# Redesigning a minibinder for a DUF5675 protein

The target is a DUF5675 domain-containing protein from unclassified Caudoviricetes.

Target sequence: MSSNPIVYLDRYPSTDQGTLGRLTLPNGVELATIELPDRDNKPRVSRILAGRYRCTKWSSKKFGNVWILHDTKGRSYILIHKGNVAGDTALGFKTHSAGCILVGLKAGLIWGQLAVTNSGSALRKCHEALDEYDEFYIQIEDF

Starting binder, the first baseline: NPAEMFRPFVRDLQQILRDGGRDYERKKARLAKPEDLSPEEQRRLKRALGGWEKFVAEAKALMAQ

Backbone model:
């Protein structure tokens, strides 16, 4: 009947080294995520606002086949893609994200910093669960 | 020199556990009164609590290695 599943992103408390979370895919697989710290939705330095967002396939040379979130108030080009860290660069931490959601198999340590690991494997699991859908929703919840 | 106690990684994980632990207890208290909750609210709370419990186990394992 309904063809648009919901992916759940349950965030844990924000830190200067990023916001860890748990991503639940429609097939029941659970992944880890990391996003930038909460900086009041400021572009390039903050995670996006909690809420439900429509997602569709997106492709580029830099990121390959990934997904874009639509209607991200005050933000643009918010993707779900691979990467390991999302720290506050003004405090000297490293980041692979300017607002995007980075996926991994689990939380871990990279460069002495809070991270997600095995990001390529995690992205493949996203493809396995999501490629059959032209559209899905991501529900992002603050803890 | 005892000044080098913890790595920033461990400190941030411990911060997450402290902050989230308070939120966890509030969520448990809400779920203890299910008559005040819609079925969807109950499912969301159960998912959040279950995910948190798994995360705590994972975080403790990371800090113990």

All structures and binding outcomes here are computer predictions, and none was measured in the lab.

## Round 1: R47K + L62I

On the binder's second helix, R47 lay against target Y8 and formed a salt bridge with target D10, while L62 rested on target A107 and G108. The variant complex was predicted to be far weaker than the baseline. No reliable binding pose emerged. Both swaps are conservative, so side-chain shape may matter at one or both sites.

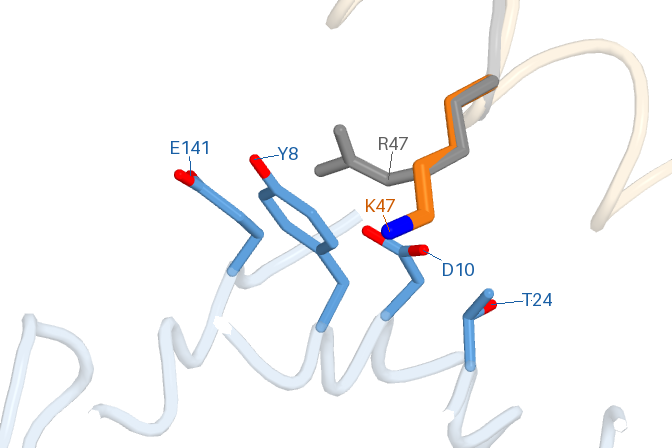
R47K on the earlier design's pose near target Y8, D10, T24 and E141, with the old side chain gray, the new one orange and the target blue. Each close-up shows one of several predicted models, with close polar atoms joined by dashes; a bond that most other predictions lack is treated as absent in the text.

## Round 2: R47S + F55G

This round shortened R47 and removed the binder's F55 ring, which touched target Y12 and L20. The variant was expected to bind much worse, and it could not be placed with confidence. Glycine offers no side chain and tends to loosen helices, but its effect can't be separated from the loss of arginine.

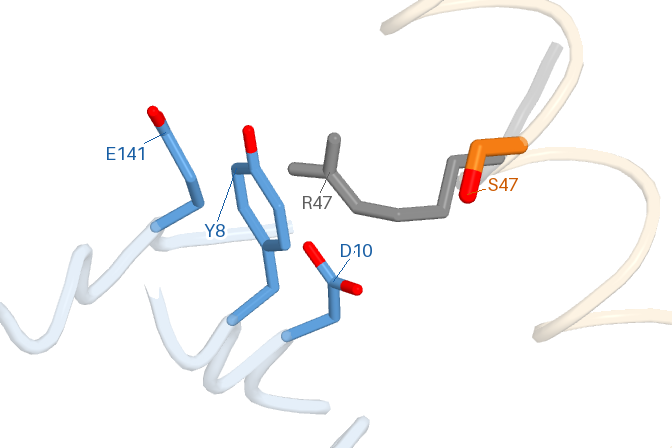
R47S on the earlier design's pose, near target Y8, D10 and E141.

## Round 3: G20K

G20, in the binder's first helix, only grazed target P13 and F143. Of the two designs, the baseline was the better predicted binder by a wide margin. The lysine reached target F143, but the binder shifted, pulling its F9 off target G108 and L109. There was probably too little room for a long side chain.

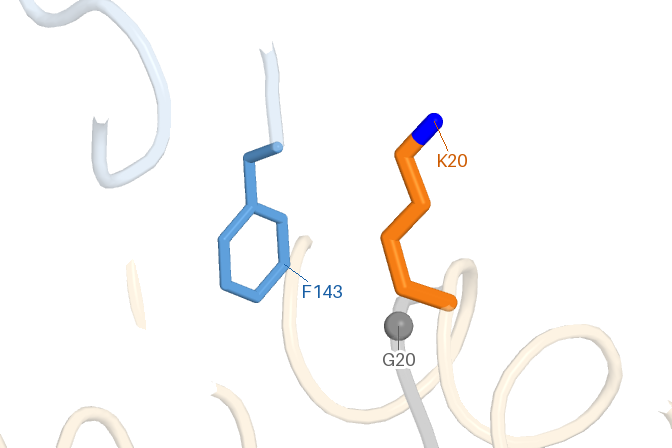
G20K beside target F143, with the old binder laid onto the new pose.

## Round 4: L13I

The binder's L13, also in the first helix, sat against target L114. The L13I complex was predicted to be about as tight as the baseline, which stayed in place. Isoleucine kept that contact, although binder F9 lost touch with target G108 and L114. Either hydrophobic shape seemed acceptable.

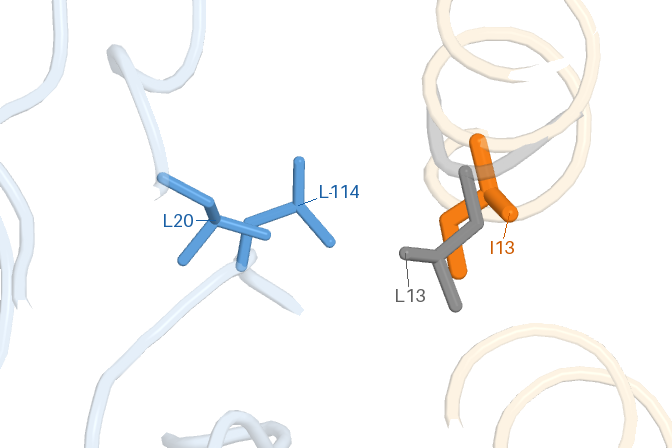
L13I near target L20 and L114.

## Round 5: R7Q + L13D

Binder R7 had no lasting contact with the target, while L13 met target L114. This variant was expected to bind far worse, and no dependable pose was found. Aspartate is the likelier cause, since it would put a charge against a hydrophobic surface, though it wasn't tested alone.

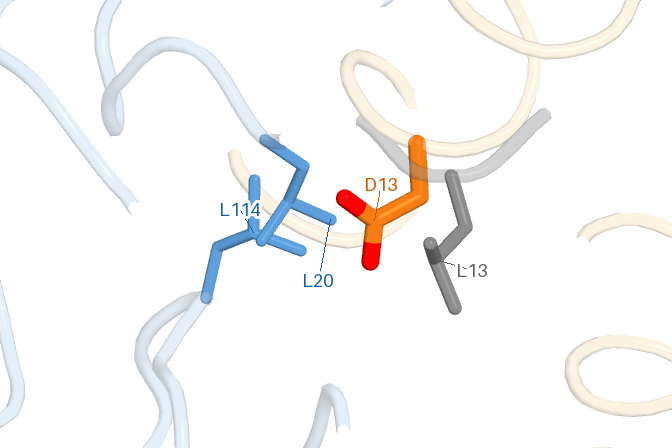
L13D on the earlier design's pose, near target L20 and L114.

## Round 6: D12P

D12, in the binder's first helix, touched and hydrogen-bonded to target loop residues T15 and Q17. Between baseline and variant, the prediction favored the variant, and D12P was carried forward.

Proline gave up the hydrogen bonds and nestled against target Q17 and L114, while binder F9 left target G108 and L114. Proline usually strains a helix, but removing a negative charge near target D16 and the hydrophobic L114 may have outweighed that.

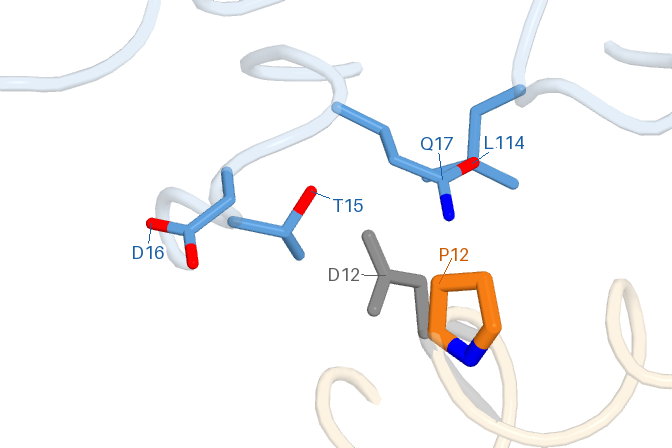
D12P among target T15, D16, Q17 and L114.

## Round 7: D23S + F55A

Binder D23, in the first helix, leaned on target F143, and F55 covered target Y12 and L20. Predicted binding was about level with the baseline, so neither change was kept.

Serine added a hydrogen bond to the target F143 backbone. Alanine still touched target Y12 but no longer L20, and binder E58 gained a hydrogen bond to the target A107 backbone. Gains may have offset losses, and the ring was apparently dispensable in this setting.

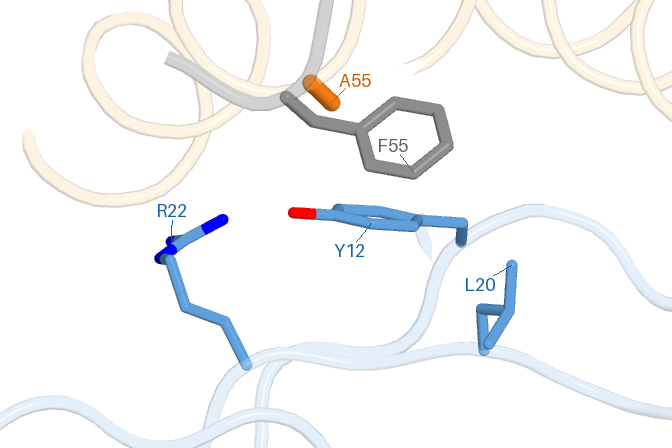
F55A near target Y12, L20 and R22.

## Round 8: P12L + L62N

The binder's P12 contacted target Q17 and L114, and L62 contacted target A107 and G108. The variant was predicted to bind far less well.

Leucine at 12 kept only target L114, which the binder's L13 stopped touching, and N62 found no stable partner. Crowding by the larger leucine, the loss of a hydrophobic contact at 62, or both could be responsible.

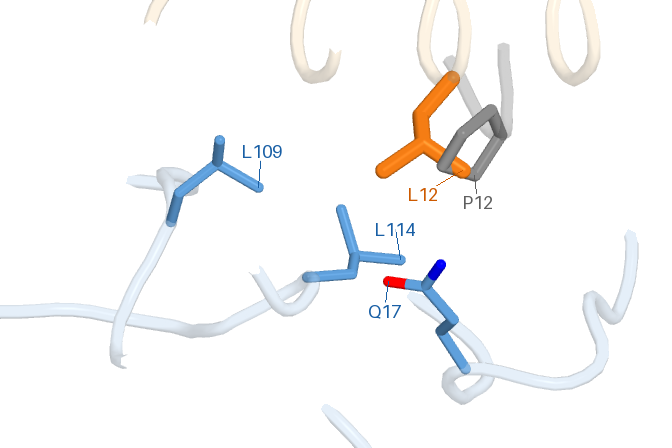
P12L near target Q17, L109 and L114.

## Round 9: K27M + W52M

K27, in the first helix, touched target F143 and hydrogen-bonded to its backbone. W52, in the second, spanned target Y12 and F143. Of the two designs, the baseline had much the stronger predicted binding.

Both methionines touched target F143, but the hydrogen bond and the W52 contact with target Y12 vanished. The pose moved, and binder R44 lost its salt bridge to target E141. Flexible methionines may be poor substitutes for a broad ring and a hydrogen-bond donor.

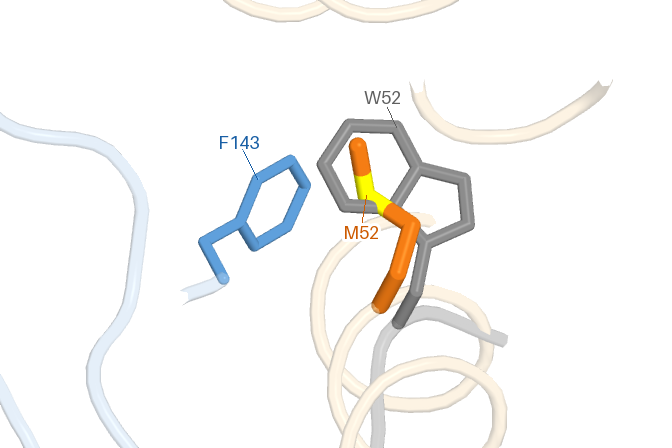
W52M beside target F143, with the old binder laid onto the new pose.

## Round 10: D23Y + E58Q

Binder D23 rested on target F143, and E58, in the second helix, formed a salt bridge with target R22. The variant complex was modelled as roughly as tight as the baseline and was not adopted.

Tyrosine reached both target P13 and F143, while glutamine made no regular contact. Either the extra packing balanced the lost salt bridge, or neither mattered much.

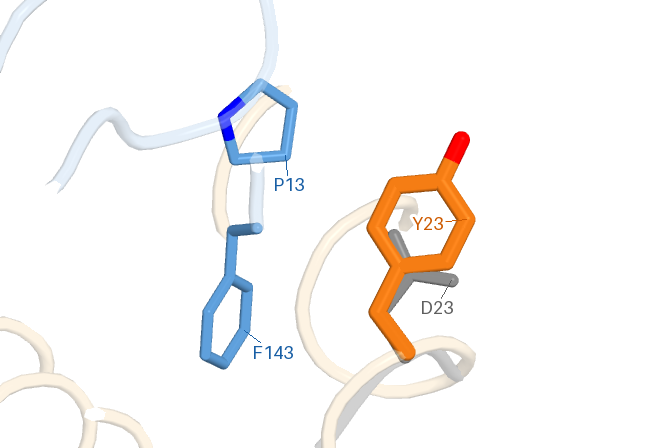
D23Y near target P13 and F143.

## Round 11: Q15V + D23E

In the binder's first helix, Q15 touched target T15 and D23 touched target F143. The variant was expected to bind about equally well, leaving the baseline unchanged. Valine lost the contact, while glutamate kept both the charge and the partner of aspartate. Binder Q15 seemed to contribute little.

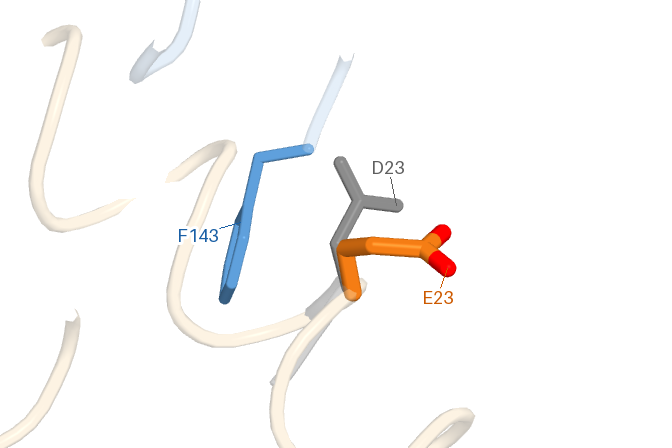
D23E beside target F143.

## Round 12: G20V + L62V

Binder G20 skimmed target P13 and F143, and L62 lay on target A107 and G108. In the predicted comparison, the baseline came out far ahead.

V20 pressed against target Y12 and F143, while binder Y24 lost its contact with F143 and binder K27 its hydrogen bond. V62 moved to target G108 and L109. As with G20K, a side chain at 20 may have pushed its neighbors out of place, though L62V could share the blame.

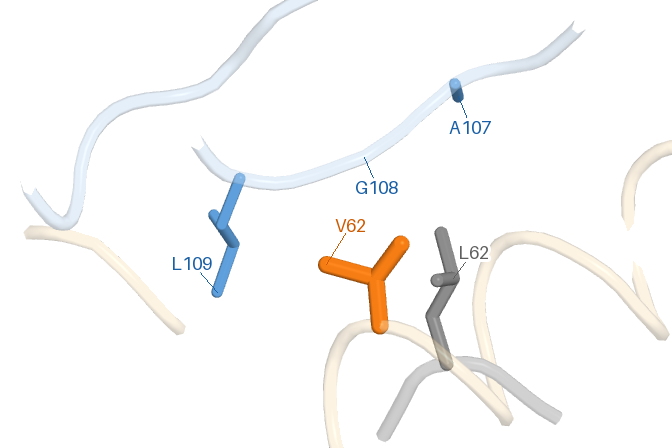
L62V near target A107, G108 and L109.

## Round 13: R44L

R44, in the binder's second helix, formed a salt bridge with target E141. The R44L complex was predicted to match the baseline, and the change was dropped. Leucine lay against target Y8 and E141, while binder R47 lost its salt bridge to target D10. Nonpolar contact may have made up for the missing charge pairs.

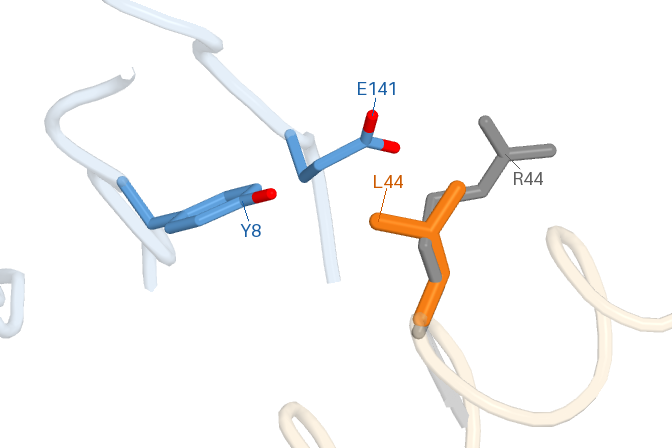
R44L near target Y8 and E141.

## Round 14: P12T + D23E

Binder P12 sat against target Q17 and L114, and D23 against target F143. This variant was predicted to bind better, and it became the baseline.

Threonine touched target T15, Q17 and L114 and hydrogen-bonded to Q17, all without a charge. Binder F9 regained target G108 and L114, and binder M5 reached target G112. E23 stayed on target F143. Since D23E brought no gain in round 11, threonine is the likelier contributor, though neither change was isolated.

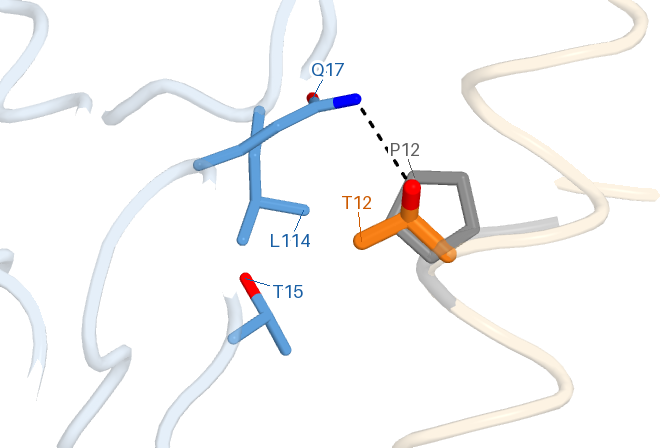
P12T near target T15, Q17 and L114.

## Round 15: F6Y + L62V

F6, early in the binder's first helix, brushed target L109, and L62 met target A107 and G108. Of the two designs, the baseline was predicted to bind better.

Tyrosine settled onto target L109, but valine made no consistent contact and may have been too short. Every change at 62 had accompanied a predicted loss, although always alongside another change.

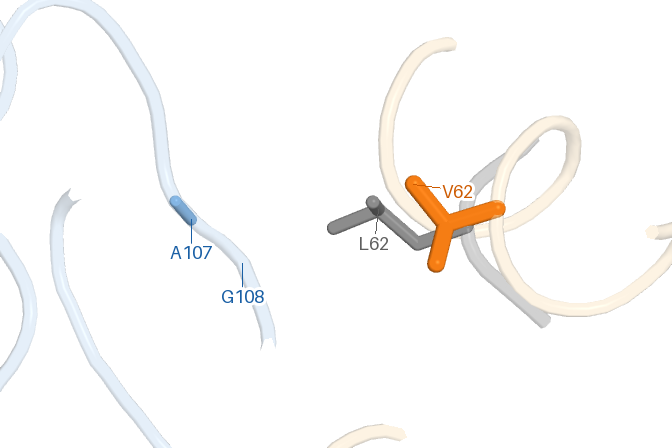
L62V near target A107 and G108.

## Round 16: D36E

D36, in a binder loop, had no persistent target contact. The D36E complex was computed to be about as tight as the baseline and was not kept. Glutamate also stayed clear of the target, as might be expected for a like-for-like swap away from the interface.

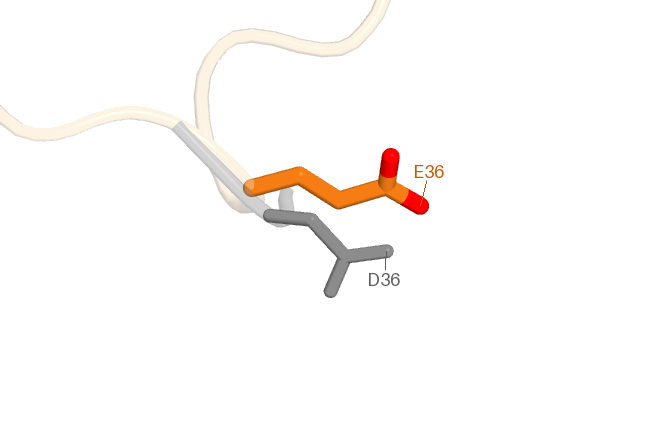
D36E, with no target residue close enough to draw.

## Round 17: P8E + E23N

In the first helix, P8 only just reached target Q17, and E23 rested on target F143. The variant was expected to bind better, and both changes entered the baseline.

E8 remained marginal, and binder T12 lost target L114. Asparagine kept the F143 contact and added a hydrogen bond to that target residue's backbone, which an amide can donate and a carboxylate cannot. Removing proline may also have steadied the helix. Serine made a similar bond in round 7 without a net gain, so the credit remains uncertain.

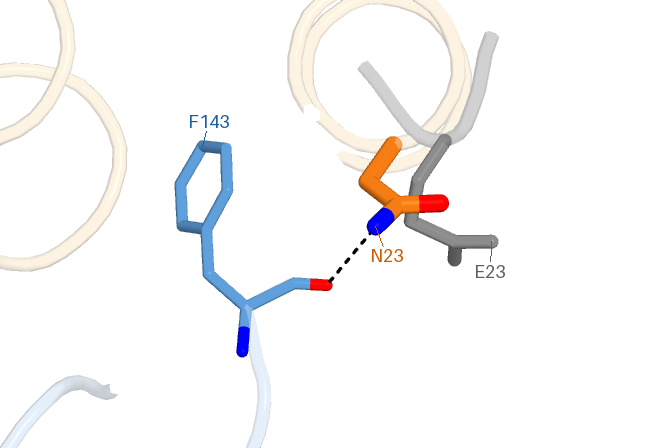
E23N beside target F143.

## Round 18: K27S + R47A

Binder K27 now simply leaned on target F143, while R47 touched target Y8 and formed salt bridges with target D10 and E141. Neither design was the better predicted binder, so the baseline stood.

Serine hardly reached target F143 and alanine had no firm contact, but binder R44 picked up a salt bridge to target D10. That may have covered the loss, and it cautions against blaming rounds 1 and 2 on R47 alone.

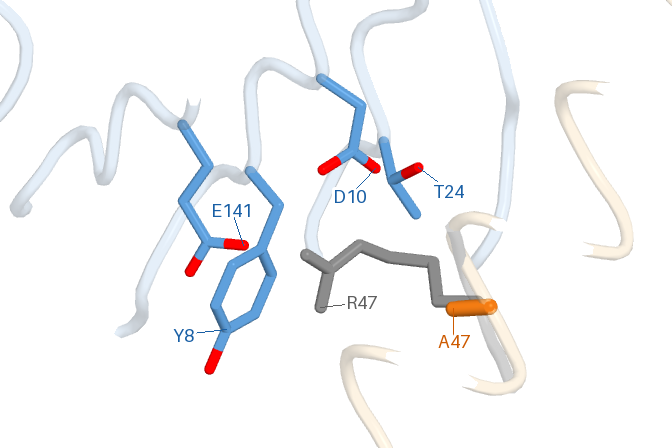
R47A near target Y8, D10, T24 and E141.

## Round 19: D19P + R47L

D19, in the binder's first helix, touched target P13, and R47 engaged target Y8, D10 and E141. The variant complex was predicted to be far weaker than the baseline, with no trustworthy pose.

Since alanine had been tolerated at 47, a helix-distorting proline beside binder G20 is a plausible cause. A poor fit for leucine can't be excluded.

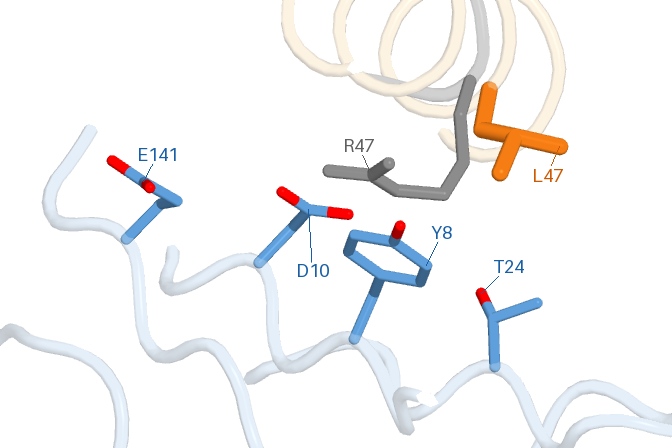
R47L on the earlier design's pose, near target Y8, D10, T24 and E141.

## What this target wants

The best design came from round 17 and differed from the start by P8E + D12T + D23N. It was predicted to bind far better than the starting binder, with a confidently modelled interface.

Final sequence: NPAEMFREFVRTLQQILRDGGRNYERKKARLAKPEDLSPEEQRRLKRALGGWEKFVAEAKALMAQ

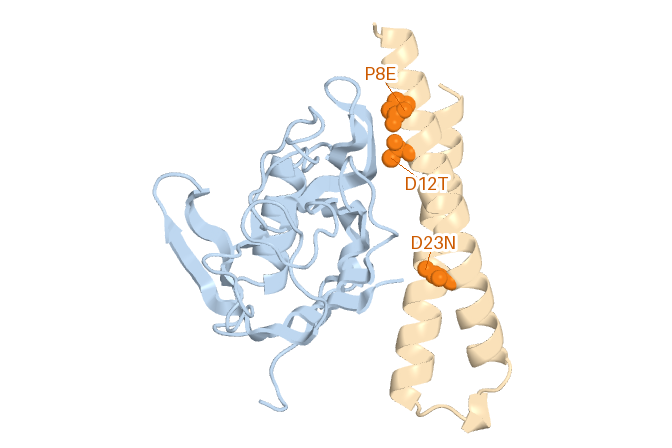
The final complex, with the target pale blue, the binder pale orange and the changed side chains as orange spheres.

The predictions favor hydrophobic cover for the target's A107, G108, L109 and L114, supplied by binder F6, F9, L13 and L62. Isoleucine served at 13, while every design that replaced L62 fared worse. At binder position 12, beside target T15 and Q17, they favor a compact, uncharged residue, with threonine in the best design.

Around target Y12 and F143, the predictions favor keeping binder G20 and the aromatic Y24 and W52, although Y24 was never varied. Binder position 23 accepted many side chains, and the best design used asparagine to hydrogen-bond to the target backbone.

The charge pairs looked more flexible. Binder R44 and R47 faced target D10 and E141, and either arginine could be replaced in some setting at no predicted cost. So could binder E58, opposite target R22, and the ring of F55.

The clearest thing to avoid is a bulky side chain at binder position 20. On weaker evidence from paired changes, the predictions also discourage a charge at 13, proline at 19, glycine at 55 and trading away the tryptophan at 52.